Target: TtsA-like glycoside hydrolase family 108 domain-containing protein.

Target sequence: MSIAATIPTPHFVTQGQSTMRGNFEECLSEVLKHEGGYVNDPRDPGGETNMGISRRTYPNENIKGMTRARAAVLYRRDFWDAVQGDALPPGLDLVAFDGAVNSGPRRGAEWLQAGIGGLEIDGKIGQRTLIAATETPAVVAIDRACDARLAFLRRLGTWPHFGVGWSRRVAAVRARALQMASQRPLPRPTPDPAAQPAAQTSFWAWLTRIFGA

Starting minibinder: MSSLPAGVTPEDVRRIREALDRFLREEAPDWVDEYFQQAVKAFRRAVFMLAAGYSGDEVVDILVNEYGEDFAPQARFLVRNIEAGFRRLRRRR

Backbone model:
């Protein structure tokens, strides 16, 4: 079977289904630990919020009835893709993503770039940033990006009111990102790919079928 | 620096990525474990690195550093298949 026969001409792909798998879902689960359920606090200028999705940012979404599946579509489209999460090394993707969710994609990208080092800090994650991310030790880049984020937050006039919460969030994200980057091994494969668990076999069997090296 | 290596086009990269997305949409189980999620991430990372001009051996070394030494056989298998995919797309042009 040739790759040409199995790869369709690009067309519109239904949003939100198959793209929610992989490392994005692990990172989204971590981010959602820091976001609450449904809240409609009239003192909050963002309005209704559910799973971190607010009426102010998403005036046309069903906030009260927000599902995890719909929230994942929004988070992937507007935050994960904005920081090139699919192309970032494990751990750095979480750091950039949580920064983007909590403080905006530009800030998350800038803190990532500061952590990697040797880059213009312009908040634009292009090829140069992605190559540098790949070539910098991930543990070092994660620690420095989290430090840059905390340094920025400590300078805000609101630090006395929110700093404990911000520190806890950054510490949790740092710890999880370091786990992702610290060579947390995949389960040792059996010598025969066909003997792997069904989901793992399905991926590797698919790979062989489609690409056939 | 941002250009693709000779013989790989942006369309080739899109086609390789869409093949994974179609699999995830149409064939993969709805619930998957951490190993499956890591394999998908490794695939997407490998496609990026090969398209950015890394050699197959460099990509394997990087993936092993990211996922541990026990991943080396899967990393080599992954890279070999993606490279075959790019070669097939090039031949069709």
């Amino acid at each position: 079977m040739s790759i040409a026969a199995t790869i369709p001409t690009p067309h519109f792909v239904t949003q939100g289904q198959s793209t929610m798998r992989g490392n994005f879902e692990e990172c989204l689960s971590e981010v959602l630990k820091h976001e609450g359920g449904y809240v409609n606090d009239p003192r909050d200028p963002g309005g209704e919020t559910n799973m971190g999705i607010s009426r102010r940012t998403y005036p046309n979404e069903n906030i009260k009835g927000m599902t995890r599946a719909r929230a994942a579509v929004l988070y992937r489209r507007d935050f994960w893709d904005a920081v090139q999460g699919d192309a970032l090394p494990p751990g750095l993707d979480l750091v950039a993503f949580d920064g983007a969710v909590n403080s905006g994609p530009r800030r998350g990208a800038e803190w990532l770039q500061a952590g990697i080092g040797g880059l213009e800090i312009d908040g634009k994650i292009g090829q140069r940033t992605l190559i540098a991310a790949t070539e910098t030790p991930a543990v070092v880049a994660i620690d420095r990006a989290c430090d840059a984020r905390l340094a920025f937050l400590r300078r805000l006039g609101t630090w006395p009111h929110f700093g404990v919460g911000w520190s806890r969030r950054v510490a949790a994200v740092r710890a999880r990102a370091l786990q992702m980057a610290s060579q947390r091994p995949l389960p040792r494969p059996t010598p025969d790919p066909a003997a792997q668990p069904a989901a793992q076999t399905s991926f590797w069997a698919w790979l062989t079928r489609i690409f056939g090296a | 620096m941002s250009s693709l290596p000779a013989g790989v086009t942006p369309e080739d990269v899109r086609r390789i990525r869409e093949a994974l997305d179609r699999f995830l949409r149409e064939e993969a189980p709805d619930w998957v474990d951490e190993y499956f999620q890591q394999a998908v991430k490794a695939f997407r990372r490998a496609v990026f690195m090969l398209a950015a001009g890394y050699s197959g051996d460099e990509v394997v070394d990087i993936l092993v550093n990211e996922y541990g030494e026990d991943f080396a056989p899967q990393a080599r298998f992954l890279v070999r298949n993606i490279e075959a995919g790019f070669r097939r797309l090039r031949r069709r042009r």

Every structure and binding outcome here came from computation, with nothing measured experimentally.

## Variant 1

p.Asp33Asn with p.Phe43Tyr vs. the starting sequence: predicted to be far weaker. Binder loop residue Asp33 had no steady contact, while Phe43 in helix 2 lay against target Phe203, Trp206, Leu207 and Phe211. The variant could not be placed reliably. A hydroxyl may have been costly in that hydrophobic cluster, but neither substitution was tested alone.

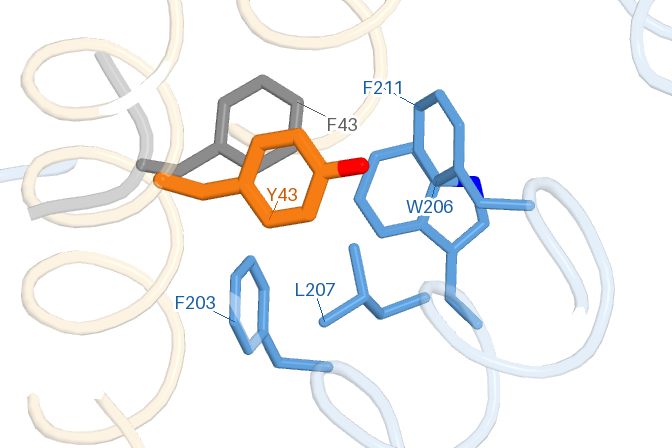
p.Phe43Tyr overlaid on the starting pose, with the old side chain gray, the new one orange, and target Phe203, Trp206, Leu207 and Phe211 blue. Dashes in these pictures mark polar contacts in a single prediction; the description keeps to bonds found in a majority of the models.

## Variant 2

Swapping in p.Arg45Tyr and p.Arg80Ile gave a much weaker predicted binder, with no dependable pose. Binder Arg45 in helix 2 had hydrogen-bonded to target Thr134 and the Ala87 backbone and packed against Leu88 and Pro89. Binder Arg80 in helix 4 had touched target Ala213. Tyrosine probably could not reproduce arginine's hydrogen bonds, though either substitution could have been responsible.

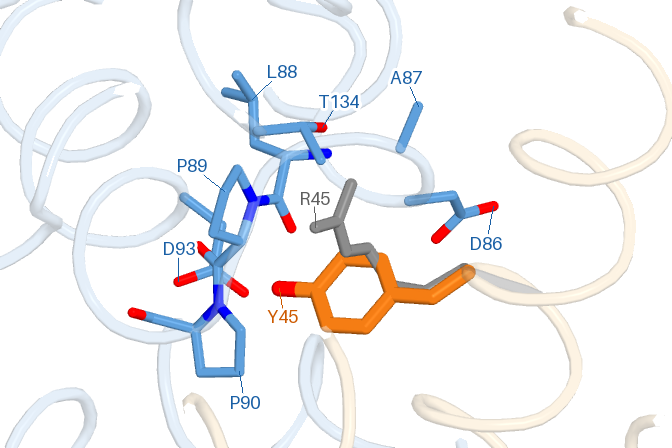
p.Arg45Tyr overlaid on the starting pose, near target Ala87, Leu88, Pro89 and Thr134.

## Variant 3

The p.Ala19Val variant, modelled with the target, seemed a far weaker binder and found no convincing placement. Binder Ala19 in helix 1 had only grazed target Trp206, Ile210 and Phe211. Those light contacts did not explain the loss; valine's branching or lower helix propensity may have mattered.

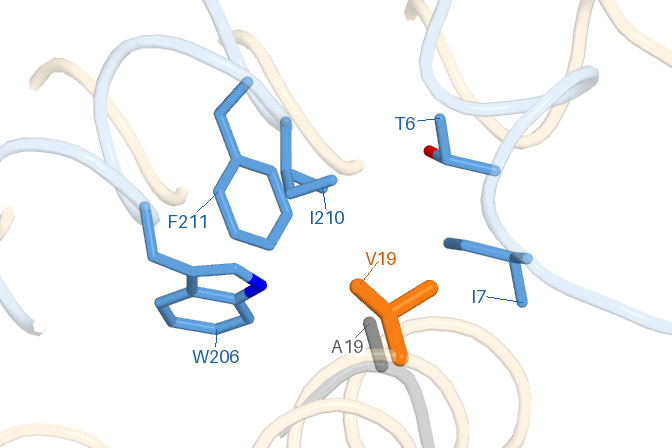
p.Ala19Val overlaid on the starting pose, near target Trp206, Ile210 and Phe211.

## Variant 4

The model suggested that p.Glu34Asn left affinity about where it was. Neither side chain at this helix 2 position held a steady target contact. Elsewhere, binder Pro29 gained packing against target Ala199, while binder Tyr35 lost its packing against target Trp204. The substitution was not kept.

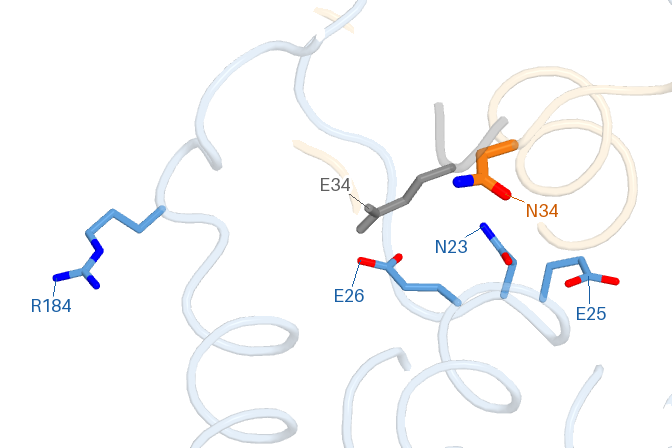
p.Glu34Asn with target Asn23, Glu25, Glu26 and Arg184.

## Variant 5

p.Met1Arg vs. the starting sequence: predicted to be stronger. In the binder's N-terminal loop, Met1 had rested against target Ile131, whereas Arg1 formed a salt bridge with target Glu135. A long, positive side chain plausibly suited this acidic neighbour. The variant became the parent sequence.

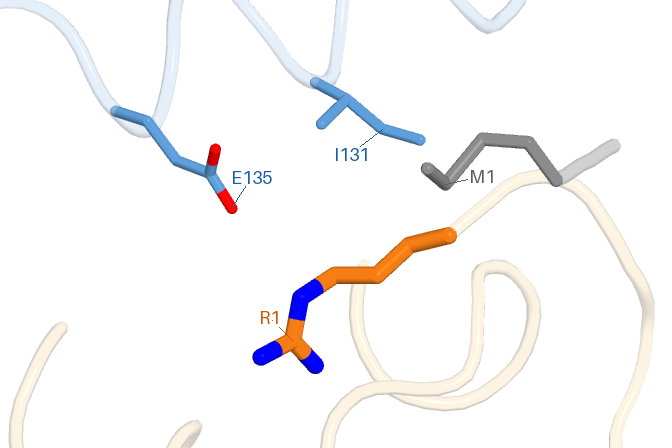
p.Met1Arg with target Ile131 and Glu135.

## Variant 6

With p.Ala84Trp swapped in, predicted binding ended up far weaker than for the parent sequence. Binder Ala84 in helix 4 had lightly brushed target Phe211 and Ala213. No reliable complex emerged with tryptophan, perhaps because its indole lacked room beside the target's C-terminus.

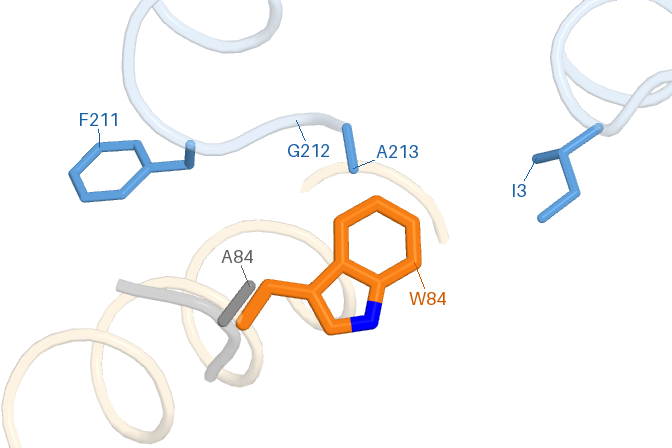
p.Ala84Trp with target Phe211, Gly212 and Ala213.

## Variant 7

Modelled with the target, the p.Gln37Ala variant appeared to bind much more weakly, and its position was uncertain. Binder Gln37 in helix 2 had packed against target Met20 and Gly22. Alanine was probably too short to maintain that contact.

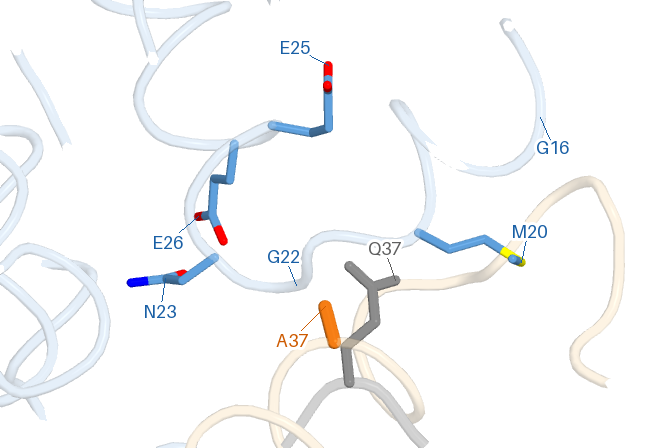
p.Gln37Ala with target Met20, Gly22 and Asn23.

## Variant 8

The model indicated that p.Tyr35Phe left affinity far lower than before, with no trustworthy pose. Binder Tyr35 in helix 2 had contacted target Leu186, Pro187, Gln200 and Trp204, and hydrogen-bonded to Trp204. Phenylalanine kept the ring and removed only the hydroxyl, suggesting that this hydrogen bond mattered.

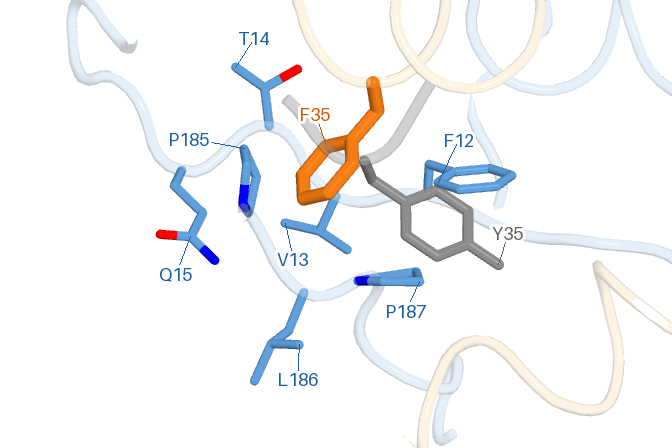
p.Tyr35Phe with target Pro185, Leu186 and Pro187.

## Variant 9

p.Leu78Tyr vs. the parent sequence: computed to be far weaker. Binder Leu78 in helix 4 had nestled against target Phe203 and Trp204. The variant had no well-defined placement, possibly because a larger, rigid side chain with a polar tip fitted poorly against those rings.

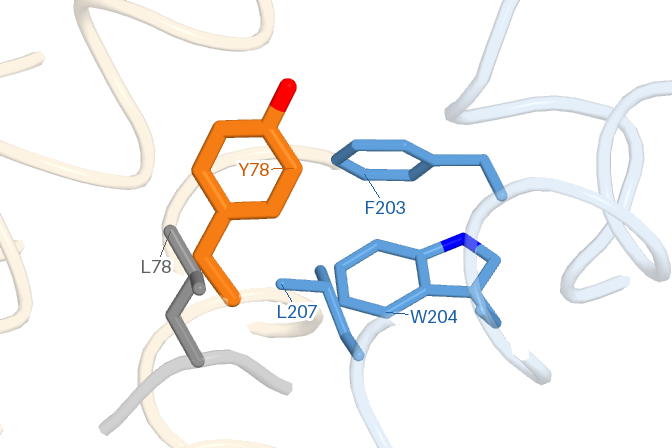
p.Leu78Tyr with target Phe203, Trp204 and Leu207.

## Variant 10

Introducing p.Asp33Asn and p.Phe36Tyr produced a much weaker predicted binder that could not be positioned confidently. In the current parent sequence, binder Asp33 had packed against and hydrogen-bonded to target Gln200. Binder Phe36 in helix 2 had met target Ala199 and Phe203. Losing the charge or burying a hydroxyl could each have hurt; their effects were not separated.

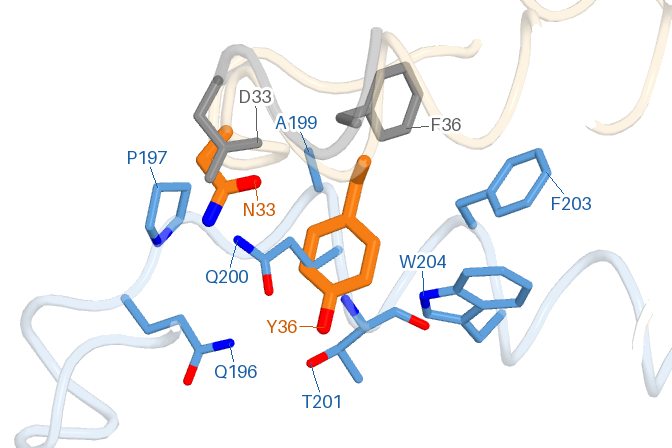
p.Asp33Asn and p.Phe36Tyr overlaid on the parent pose, near target Ala199, Gln200 and Phe203.

## Variant 11

The variant carrying p.Ile62Gln and p.Leu78Ile seemed a far weaker binder when modelled, and lacked a credible pose. Binder Ile62 in helix 3 had leaned on target Thr134, and binder Leu78 on target Phe203 and Trp204. Added polarity at 62 or altered branching at 78 may have spoiled the fit. Both replacements of Leu78 were consistent with a need for leucine's shape, although this one was not isolated.

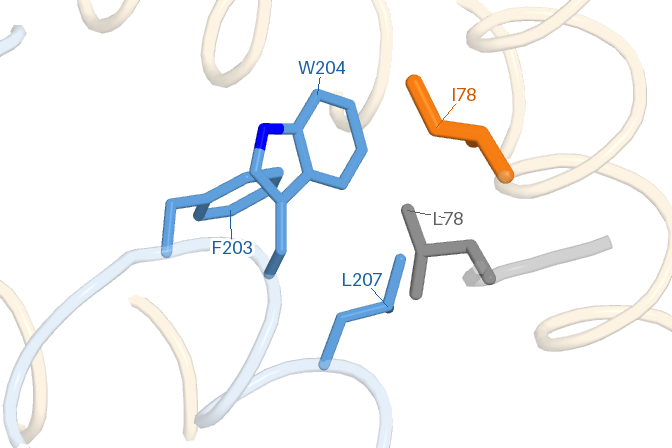
p.Leu78Ile with target Phe203, Trp204 and Leu207.

## Variant 12

According to the model, p.Arg1Lys with p.Phe43Leu left affinity much lower and the complex unresolved. Lysine retained the charge that binder Arg1 had paired with target Glu135, but had less reach. Leucine offered less surface than binder Phe43 to target Phe203, Trp206, Leu207 and Phe211. Position 43 may have required phenylalanine, but it was never changed alone.

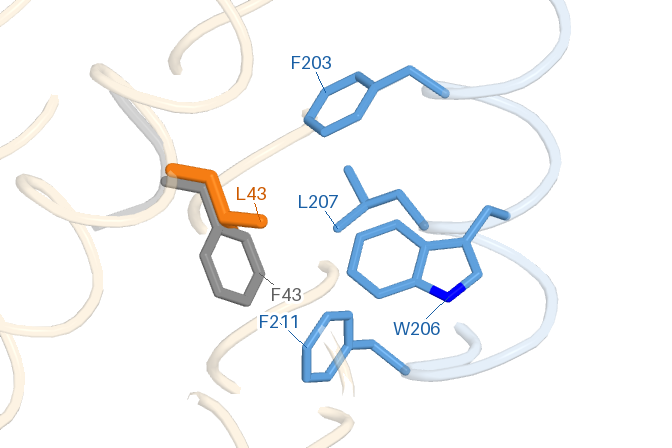
p.Phe43Leu with target Phe203, Trp206, Leu207 and Phe211.

## Variant 13

p.Ser2Gly with p.Arg15Trp vs. the parent sequence: predicted to be stronger. Binder loop position 2 kept its backbone hydrogen bond to target Gln127. In helix 1, binder Arg15 had lacked a steady contact, whereas Trp15 packed against target Ile210. Binder Arg1 also gained contact with target Ile131.

Tryptophan may have extended the hydrophobic interface, and glycine may have let the terminus settle, but neither could be credited separately. Both joined p.Met1Arg in the new parent sequence.

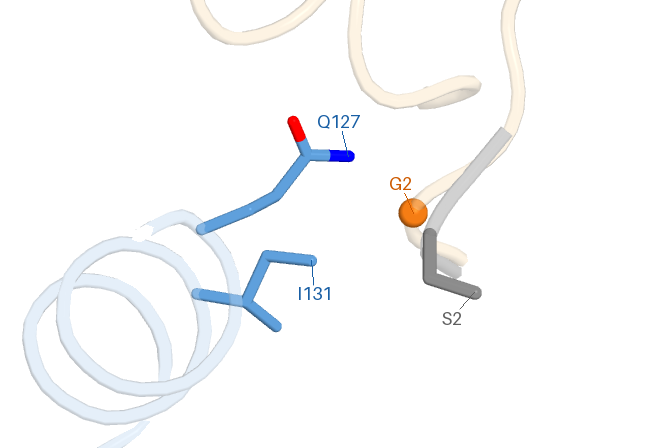
p.Ser2Gly with target Gln127 and Ile131.

## Variant 14

Swapping in p.Tyr67Phe made the binder far weaker in prediction, without a secure placement. Binder Tyr67 in helix 3 had packed against target Pro90. No hydrogen bond to the target had been seen for its hydroxyl, so the contacts did not explain the result.

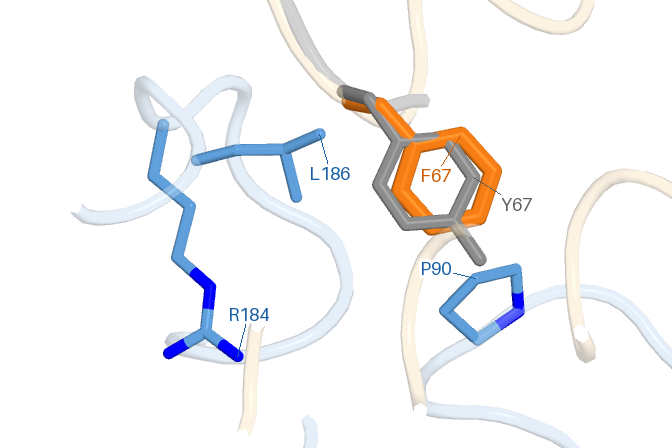
p.Tyr67Phe overlaid on the parent pose, near target Pro90, Arg184 and Leu186.

## Variant 15

The p.Asn65Asp and p.Gly85Ala variant, modelled with the target, looked much weaker and had no dependable pose. Binder Asn65 in helix 3 had hydrogen-bonded to target Gln183 through both backbone and side chain. Binder Gly85 in helix 4 had just skimmed target Phe211. Exchanging an amide donor for a negative charge, adding a methyl group, or both may have disturbed the interface.

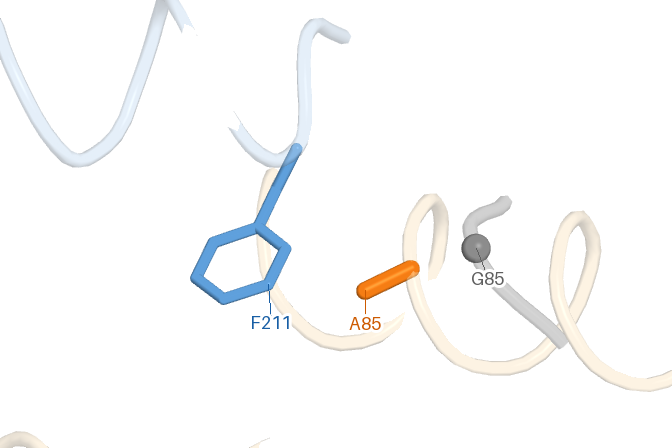
p.Gly85Ala with target Phe211.

## Variant 16

The model suggested that p.Phe48Tyr with p.Asn65Gln left affinity far lower, with the binder's position in doubt. Binder Phe48 in helix 2 had covered target Ala87, Leu130 and Ile131, a nonpolar patch likely to disfavor a hydroxyl. Lengthening binder Asn65 could also have misaligned its hydrogen bonds to target Gln183. Either explanation remained possible.

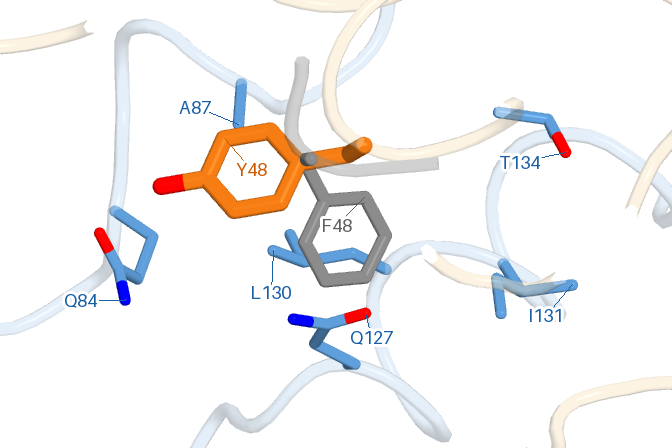
p.Phe48Tyr with target Ala87, Leu130 and Ile131.

## Variant 17

p.Gln38Asp with p.Arg80Leu vs. the parent sequence: predicted to be far weaker, with no reliable complex. Binder Gln38 in helix 2 had lain against target Leu186, while binder Arg80 had scarcely reached target Ala213. A short, charged aspartate beside leucine was a plausible liability, though a contribution from position 80 could not be excluded.

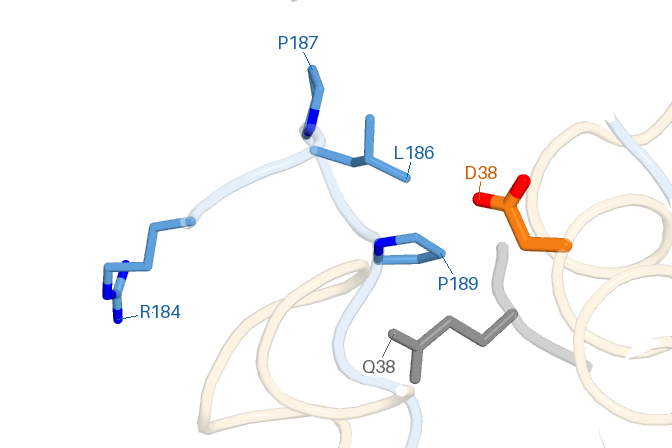
p.Gln38Asp with target Arg184, Leu186 and Pro187.

## Variant 18

With p.Phe23Ile and p.Lys41Tyr swapped in, computed binding ended up much weaker and the pose uncertain. Binder Phe23 in helix 1 had packed against target Phe203 and Trp206. Binder Lys41 in helix 2 had formed a salt bridge with target Asp93, hydrogen-bonded to the target's Gly85 and Leu88 backbones, and touched its Asn23 and Pro90. Tyrosine probably could not sustain that charged network, but the lost aromatic packing may also have counted.

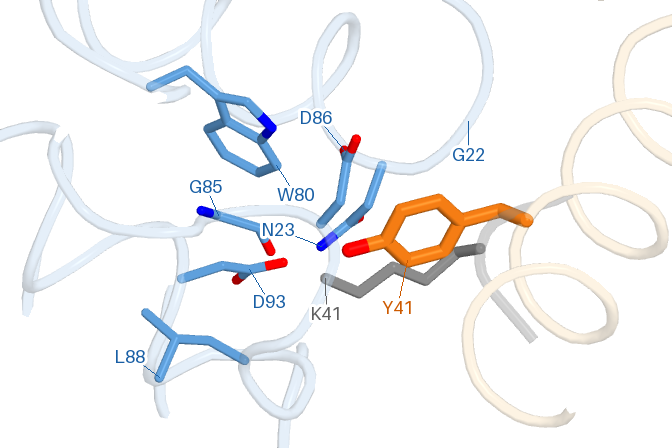
p.Lys41Tyr overlaid on the parent pose, near target Gly85, Leu88 and Asp93.

## Final design

The best design carried p.Met1Arg, p.Ser2Gly and p.Arg15Trp. It was predicted to bind far better than the starting sequence, with a confidently modelled interface.

Final sequence: RGSLPAGVTPEDVRWIREALDRFLREEAPDWVDEYFQQAVKAFRRAVFMLAAGYSGDEVVDILVNEYGEDFAPQARFLVRNIEAGFRRLRRRR

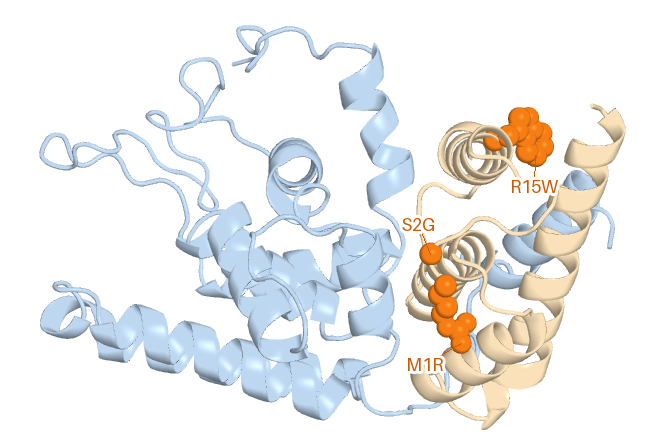
The whole final complex, with the target pale blue, the binder pale orange, and side chains differing from the start as orange spheres.

## What the predictions favored

The predictions favored a hydrophobic face against target Phe203, Trp204, Trp206, Leu207 and Phe211, supplied by binder residues including Phe23, Phe36, Phe43 and Leu78. Binder Phe48 covered a second nonpolar patch around target Leu130. Positive side chains at binder 41 and 44 paired with target Asp93 and Asp86, respectively, while binder Tyr35, Arg45 and Asn65 provided hydrogen bonds.

Predicted gains came at the edges: arginine at binder position 1 reaching target Glu135, and tryptophan at binder 15 against target Ile210, introduced together with binder Gly2.

On the evidence of single substitutions, the changes to avoid in the binder were added bulk at Ala19, Leu78 or Ala84, shortening Gln37, and removing the hydroxyl of Tyr35 or Tyr67. Paired substitutions argued more tentatively against adding hydroxyls to binder Phe36, Phe43 or Phe48, and against replacing Lys41, Arg45 or Asn65.